# Designing a minibinder for a surface-adhesin protein E-like target

The target is the surface-adhesin protein E-like domain-containing protein from Nitrosomonadales.

Target sequence: MKKLLLILILALMNTNAIAEWTAVKWDHEDGGLTLYVDHATIRKENNRVKMLSLTDFEVIEKNETDLFSSRTQNEFDCEGKKMRQLYYALYSGSMGKGKMEHSNSEHLKWMPVKSGSMEEAMWTIACGKKA

Starting binder: MGKMKAEIIEEDDEVTVKVTDDDKDDPIDLTIKVPKDKANSPHGQQLLNFAEAVYKKVEKGEINKKELKRWVRRLKHLGKLVDKL

Every structure and effect on binding described here comes from computation, not experiment.

## Candidate 1

Problem: The binder's Asn49, on helix 1, hydrogen-bonds to target Gln85 and Tyr88. On helix 2, Arg70 and Arg73 form salt bridges with target Asp66 and Glu61, respectively. Would N49P, R70F and R73K make a stronger or weaker binder?

Solution: Far weaker, the prediction says, so the start remains the parent sequence. The binder shifts, and although Lys73 pairs with both acids, Phe70 and Pro49 contribute little contact. Proline may also distort the helix.

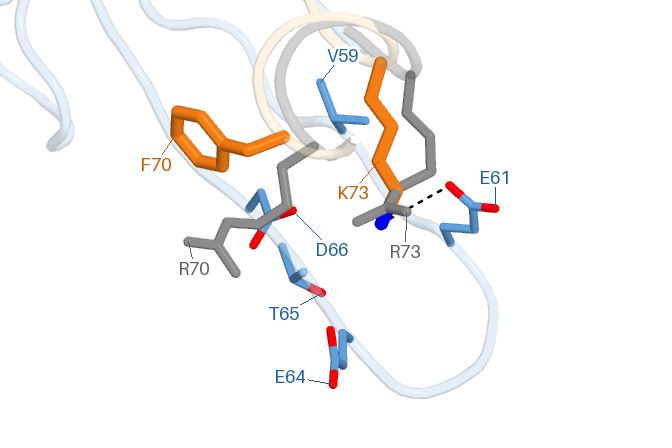
R73K and R70F near target Glu61 and Asp66, with old side chains gray, new ones orange and target residues blue. Throughout, dashed lines are the polar contacts of just the one model drawn; the text goes by what most predictions agree on, which may be fewer bonds.

## Candidate 2

Problem: On helix 1, Gln46 lies against target Thr55 and Phe57 and hydrogen-bonds to Ser70, while Glu52 bonds to target Tyr88, His102 and Asn104. Arg73 pairs with target Glu61. Were the binder to carry Q46M, E52K and R73Y, how would it fare?

Solution: Likely far worse than the parent sequence. In a shifted pose, Met46 meets target Phe57, Tyr73 meets Glu61 and Lys52 grazes His102. All three lose their polar bonds, the probable cause.

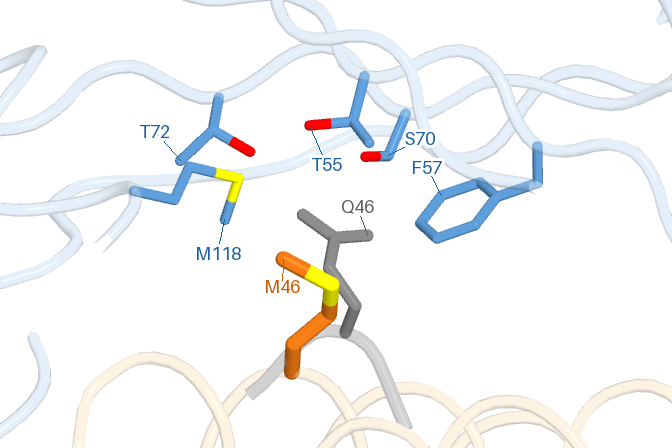
Q46M beside target Thr55, Phe57 and Ser70.

## Candidate 3

Problem: Gln46 hydrogen-bonds to target Ser70, and Asn49 to target Gln85 and Tyr88. Would you expect Q46F with N49E to destabilise the complex?

Solution: Yes, it is likely destabilised. Phe46 rests on target Phe57 and Ser70, and Glu49 bonds to target Tyr88 and Asn104. The binder moves and its Glu52 loses those same two bonds, suggesting that the glutamates compete.

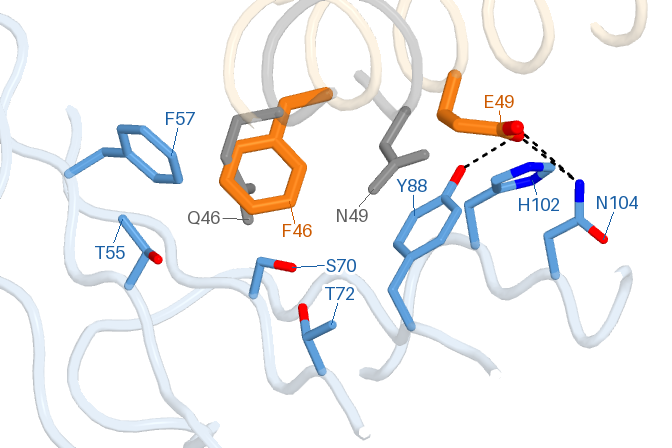
Q46F and N49E with target Phe57, Ser70, Tyr88 and Asn104.

## Candidate 4

Problem: On helix 1, Gln45 skims target Gln85, Leu108 and Met111, while Asn49 and Glu52 hydrogen-bond around target Tyr88. Are Q45R, N49Q and E52V together deleterious to binding?

Solution: Yes, deleterious as modelled. Arg45 stays peripheral, Gln49 keeps only the hydrogen bond to target Gln85, and Val52 scarcely reaches His102. Losing the other bonds plausibly explains the decline.

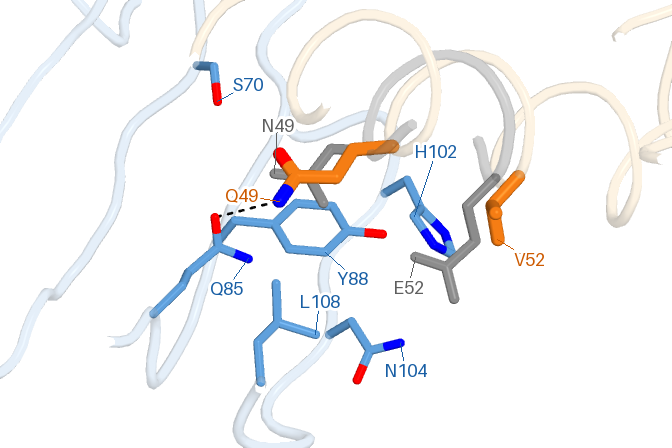
N49Q and E52V facing target Gln85, Tyr88, His102 and Asn104.

## Candidate 5

Problem: The binder's loop residue Asn40 touches target Met111. Arg74, on helix 2, lies against target Phe57 and Ile60 and bonds to the Glu58 backbone. Would N40F with R74H bind more strongly or more weakly?

Solution: More strongly, by prediction, and this becomes the parent sequence. Phe40 stays on target Met111. His74 nestles among target Phe57, Val59, Asp66, Leu67 and Phe68, bonding to the Asp66 backbone. That fit may help, though neither swap is tested alone.

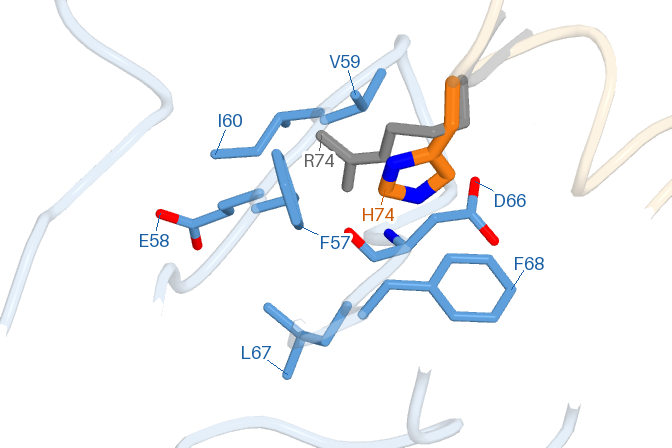
R74H among target Phe57, Val59, Asp66 and Phe68.

## Candidate 6

Problem: His43, on helix 1, touches target Met118, and Glu52 bonds to target Tyr88 and Asn104. How would a binder carrying H43Y and E52L fare?

Solution: Likely much worse than the parent sequence. Tyr43 reaches target Leu33 as well as Met118, but Leu52 finds no lasting partner. Its nonpolar side chain cannot replace the hydrogen bonds, which probably contributes.

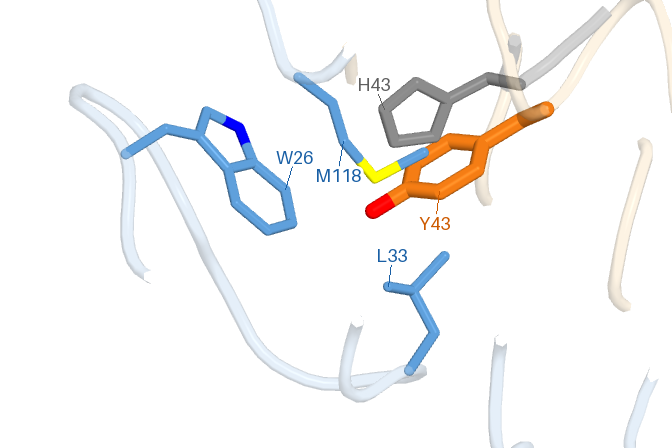
H43Y near target Trp26, Leu33 and Met118.

## Candidate 7

Problem: Lys56, on helix 1, leans on target His102. Would you expect K56F to destabilise the complex?

Solution: No, the complex is likely stabilised, and the swap is kept. Phe56 touches the same histidine, so contacts alone do not explain the gain. An aromatic ring may suit it better than a flexible, charged chain does.

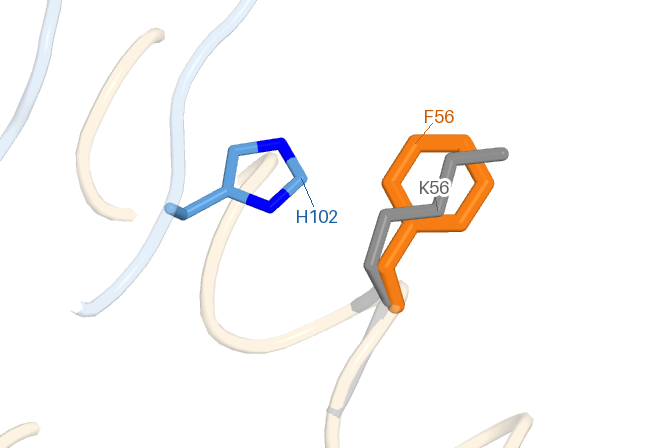
K56F beside target His102.

## Candidate 8

Problem: Phe50, on helix 1, sits against target Phe57, Phe68 and Leu90. On helix 2, His74 bonds to the target's Asp66 backbone, while His77 bonds to its Gly31 backbone and touches Val59. Are F50H, H74R and H77F deleterious?

Solution: No, they are predicted to be advantageous, and all enter the parent sequence. His50 keeps the same neighbours, the restored Arg74 forms a salt bridge with target Asp66 and touches Phe68, and Phe77 covers target Gly32 and Val59. Binder Asp37 and His43 also gain hydrogen bonds to target Lys114 and Asp30. Any of these changes could contribute.

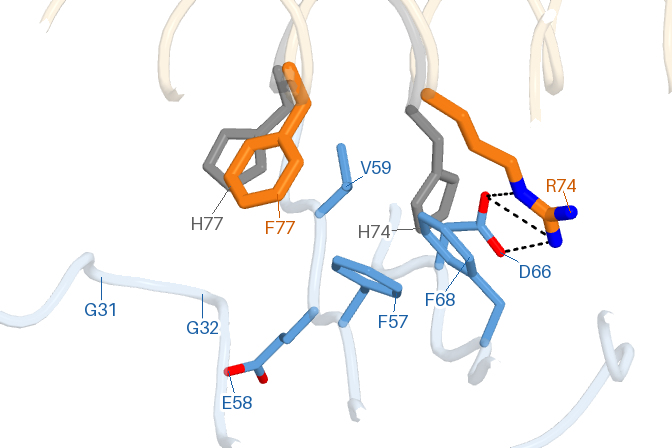
H74R and H77F with target Gly32, Val59, Asp66 and Phe68.

## Candidate 9

Problem: Arg74 now pairs with target Asp66 and touches Phe68. Would R74F make a stronger or weaker binder?

Solution: Much weaker, as computed. Phe74 contacts target Phe57, Ile60 and Phe68, but the salt bridge is gone. This position seems to need a polar link, which arginine and histidine both supply.

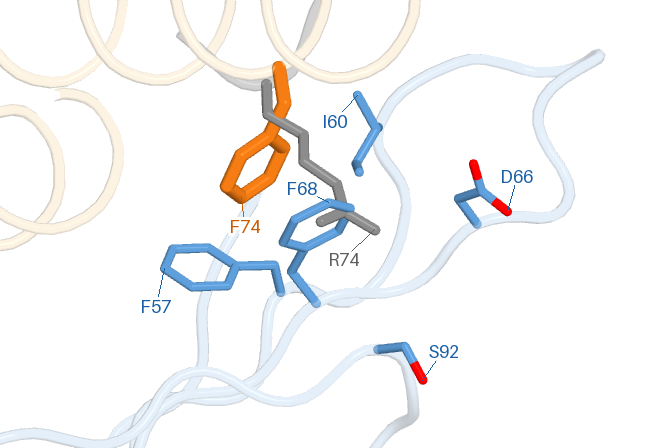
R74F among target Phe57, Ile60, Asp66 and Phe68.

## Candidate 10

Problem: In the binder's loop, Asp37 makes a backbone hydrogen bond with target Lys114, and Ser41 brushes target Met111 and Glu119. Ala53, on helix 1, touches target His102. How would D37Q, S41F and A53H fare together?

Solution: Likely far worse than the parent sequence. Phe41 engages target Glu119, and His53 meets target Leu90, Glu101 and His102, but Gln37 disengages. Binder Lys57 loses its salt bridge to target Glu101, perhaps through crowding.

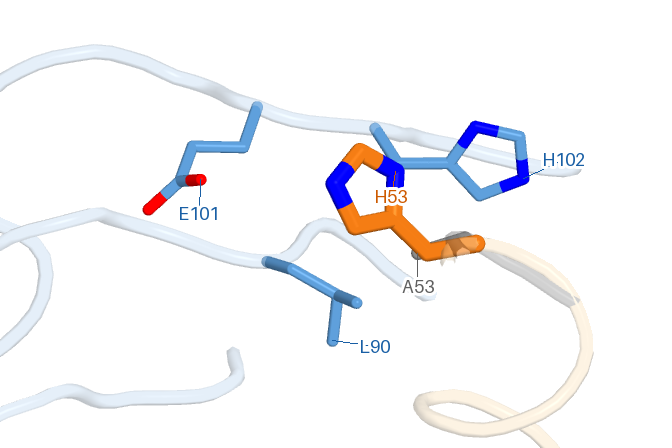
A53H against target Leu90, Glu101 and His102.

## Candidate 11

Problem: Ser41 brushes target Met111 and Glu119, and Glu52 bonds to target Tyr88, His102 and Asn104. Would S41F with E52W destabilise the complex?

Solution: Yes, it likely would. Phe41 rests on target Lys114 and Glu119, but Trp52 only grazes Tyr88 and His102. Lost hydrogen bonds at binder positions 52 and 37 may outweigh the added packing.

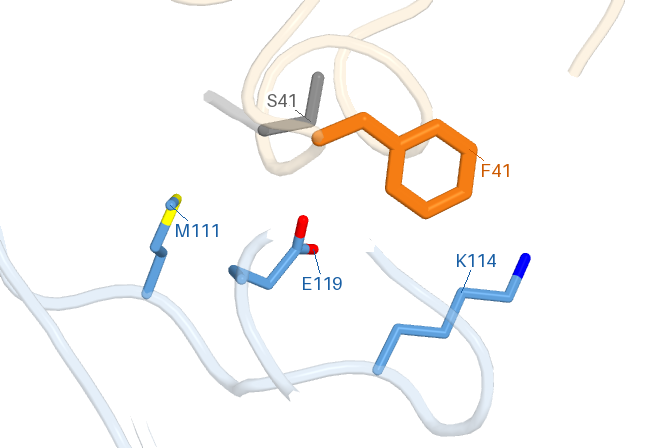
S41F near target Met111, Lys114 and Glu119.

## Candidate 12

Problem: The binder's Phe40 now makes only glancing contact with target Met111. Is F40L deleterious to binding?

Solution: No, it is predicted to be neutral, and Phe40 stays. Leu40 settles against the methionine, suggesting that either hydrophobic side chain serves.

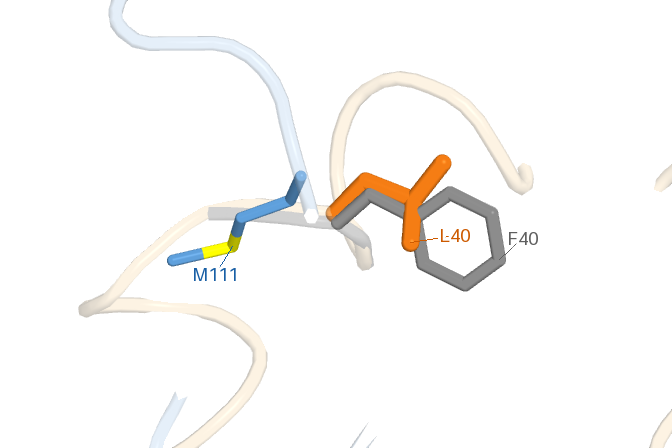
F40L beside target Met111.

## Candidate 13

Problem: Glu52 bonds to target Tyr88, His102 and Asn104. On helix 2, Leu78 touches target Phe57, and Leu81 touches target Asp30 and Leu33. Would E52A, L78E and L81V strengthen or weaken binding?

Solution: They are expected to weaken it greatly. The binder cannot be placed reliably, so its new contacts are unknown. Removing hydrogen bonds and putting charge beside an aromatic ring could both hurt.

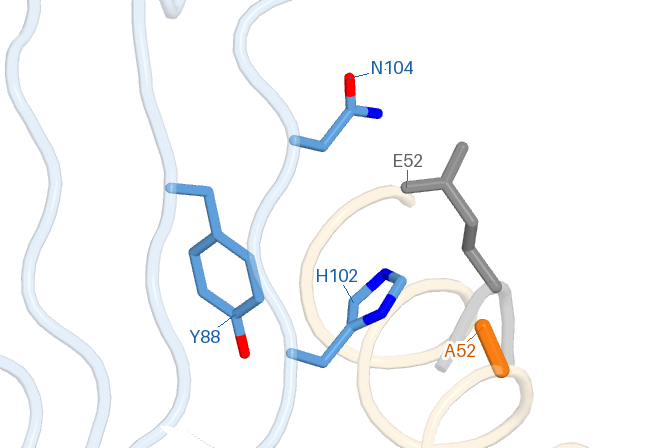
E52A with target Tyr88, His102 and Asn104.

## Candidate 14

Problem: The binder's Ala53 and Leu78 touch target His102 and Phe57, respectively, and its Lys57, on helix 1, pairs with target Glu101. With A53V, K57F and L78Y, how would it fare?

Solution: Likely much worse than the parent sequence. Val53 adds target Leu90 and Tyr78 adds target Phe68, but the binder's new Phe57 has no stable partner. The lost salt bridge or extra bulk may be responsible.

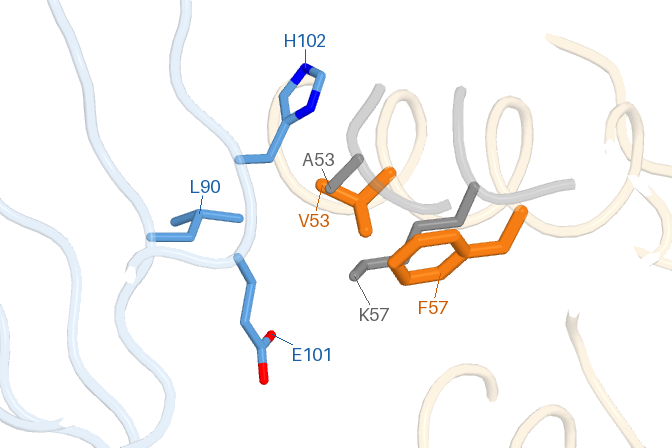
A53V and K57F near target Leu90, Glu101 and His102.

## Candidate 15

Problem: Glu10, on the binder's first strand, has no persistent target contact. Would you expect E10Y to destabilise the complex?

Solution: No, stability likely stays about the same, and the swap is not kept. Tyr10 also makes no lasting contact, which presumably explains why.

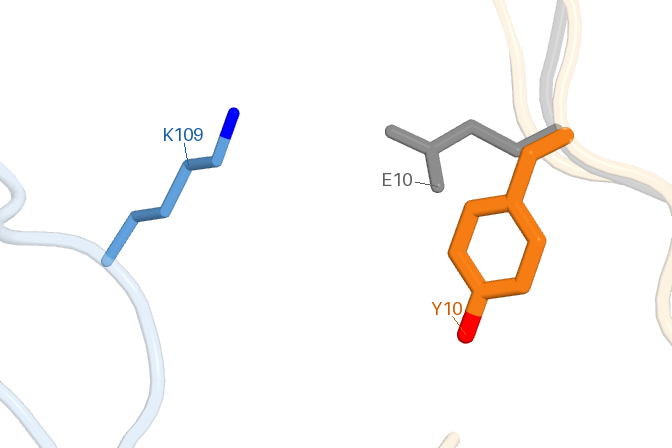
E10Y with target Lys109.

## Candidate 16

Problem: Asn49 hydrogen-bonds to target Gln85 and lies against Tyr88, with which it shares a backbone hydrogen bond. Is N49K deleterious?

Solution: Yes, severely so in the prediction. The binder docks differently, with Lys49 pairing with target Glu106 and touching Leu108. A long, charged chain apparently cannot reproduce asparagine's compact bonding.

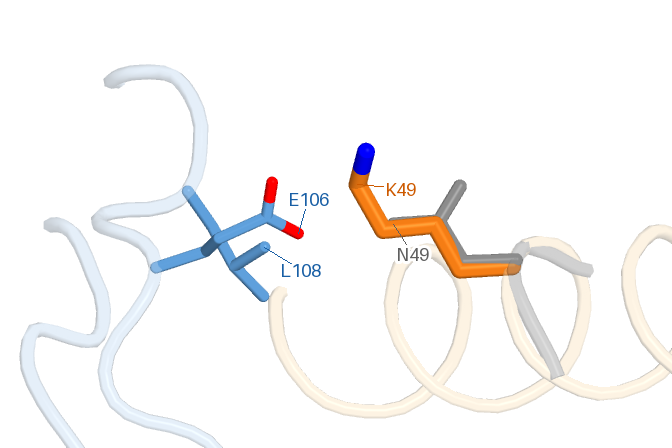
N49K near target Glu106 and Leu108, with the old binder laid onto the new pose.

## What the target wants

Candidate 8 is the best overall and is predicted to be far better than the start. It carries N40F, F50H, K56F and H77F, with position 74 back to arginine.

Final binder: MGKMKAEIIEEDDEVTVKVTDDDKDDPIDLTIKVPKDKAFSPHGQQLLNHAEAVYFKVEKGEINKKELKRWVRRLKFLGKLVDKL

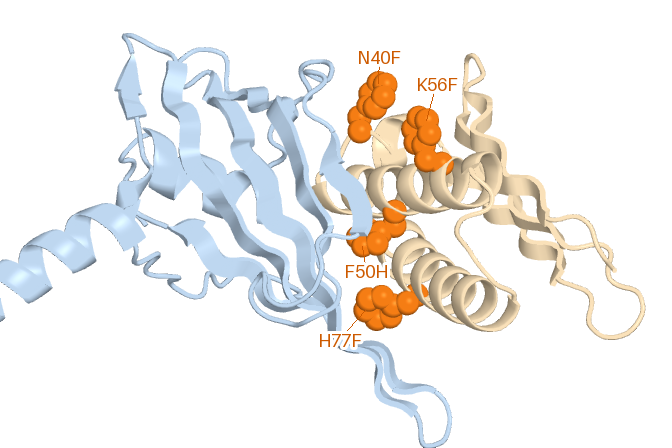
The final complex, with the target pale blue, the binder pale orange and side chains that differ from the start as orange spheres.

On helix 1, the predictions favor polar side chains matched to the target's strands: Gln46 for Ser70, Asn49 for Gln85 and Tyr88, Glu52 for Tyr88, His102 and Asn104, and Lys57 for Glu101. Of these, only Asn49 is tested alone, though every candidate replacing Glu52 fares worse. They also favor an aromatic Phe56 against target His102 and, less certainly, a small Ala53. Position 50 accepts histidine or phenylalanine against target Phe57, Phe68 and Leu90.

On helix 2, they favor arginine or histidine at 74, linked to target Asp66. The best design also has hydrophobic side chains at 77, 78 and 81, although their separate contributions are untested.

The predictions argue against replacing Asn49, putting phenylalanine at 74 and, more broadly, trading the polar bonds of these positions for hydrophobic bulk.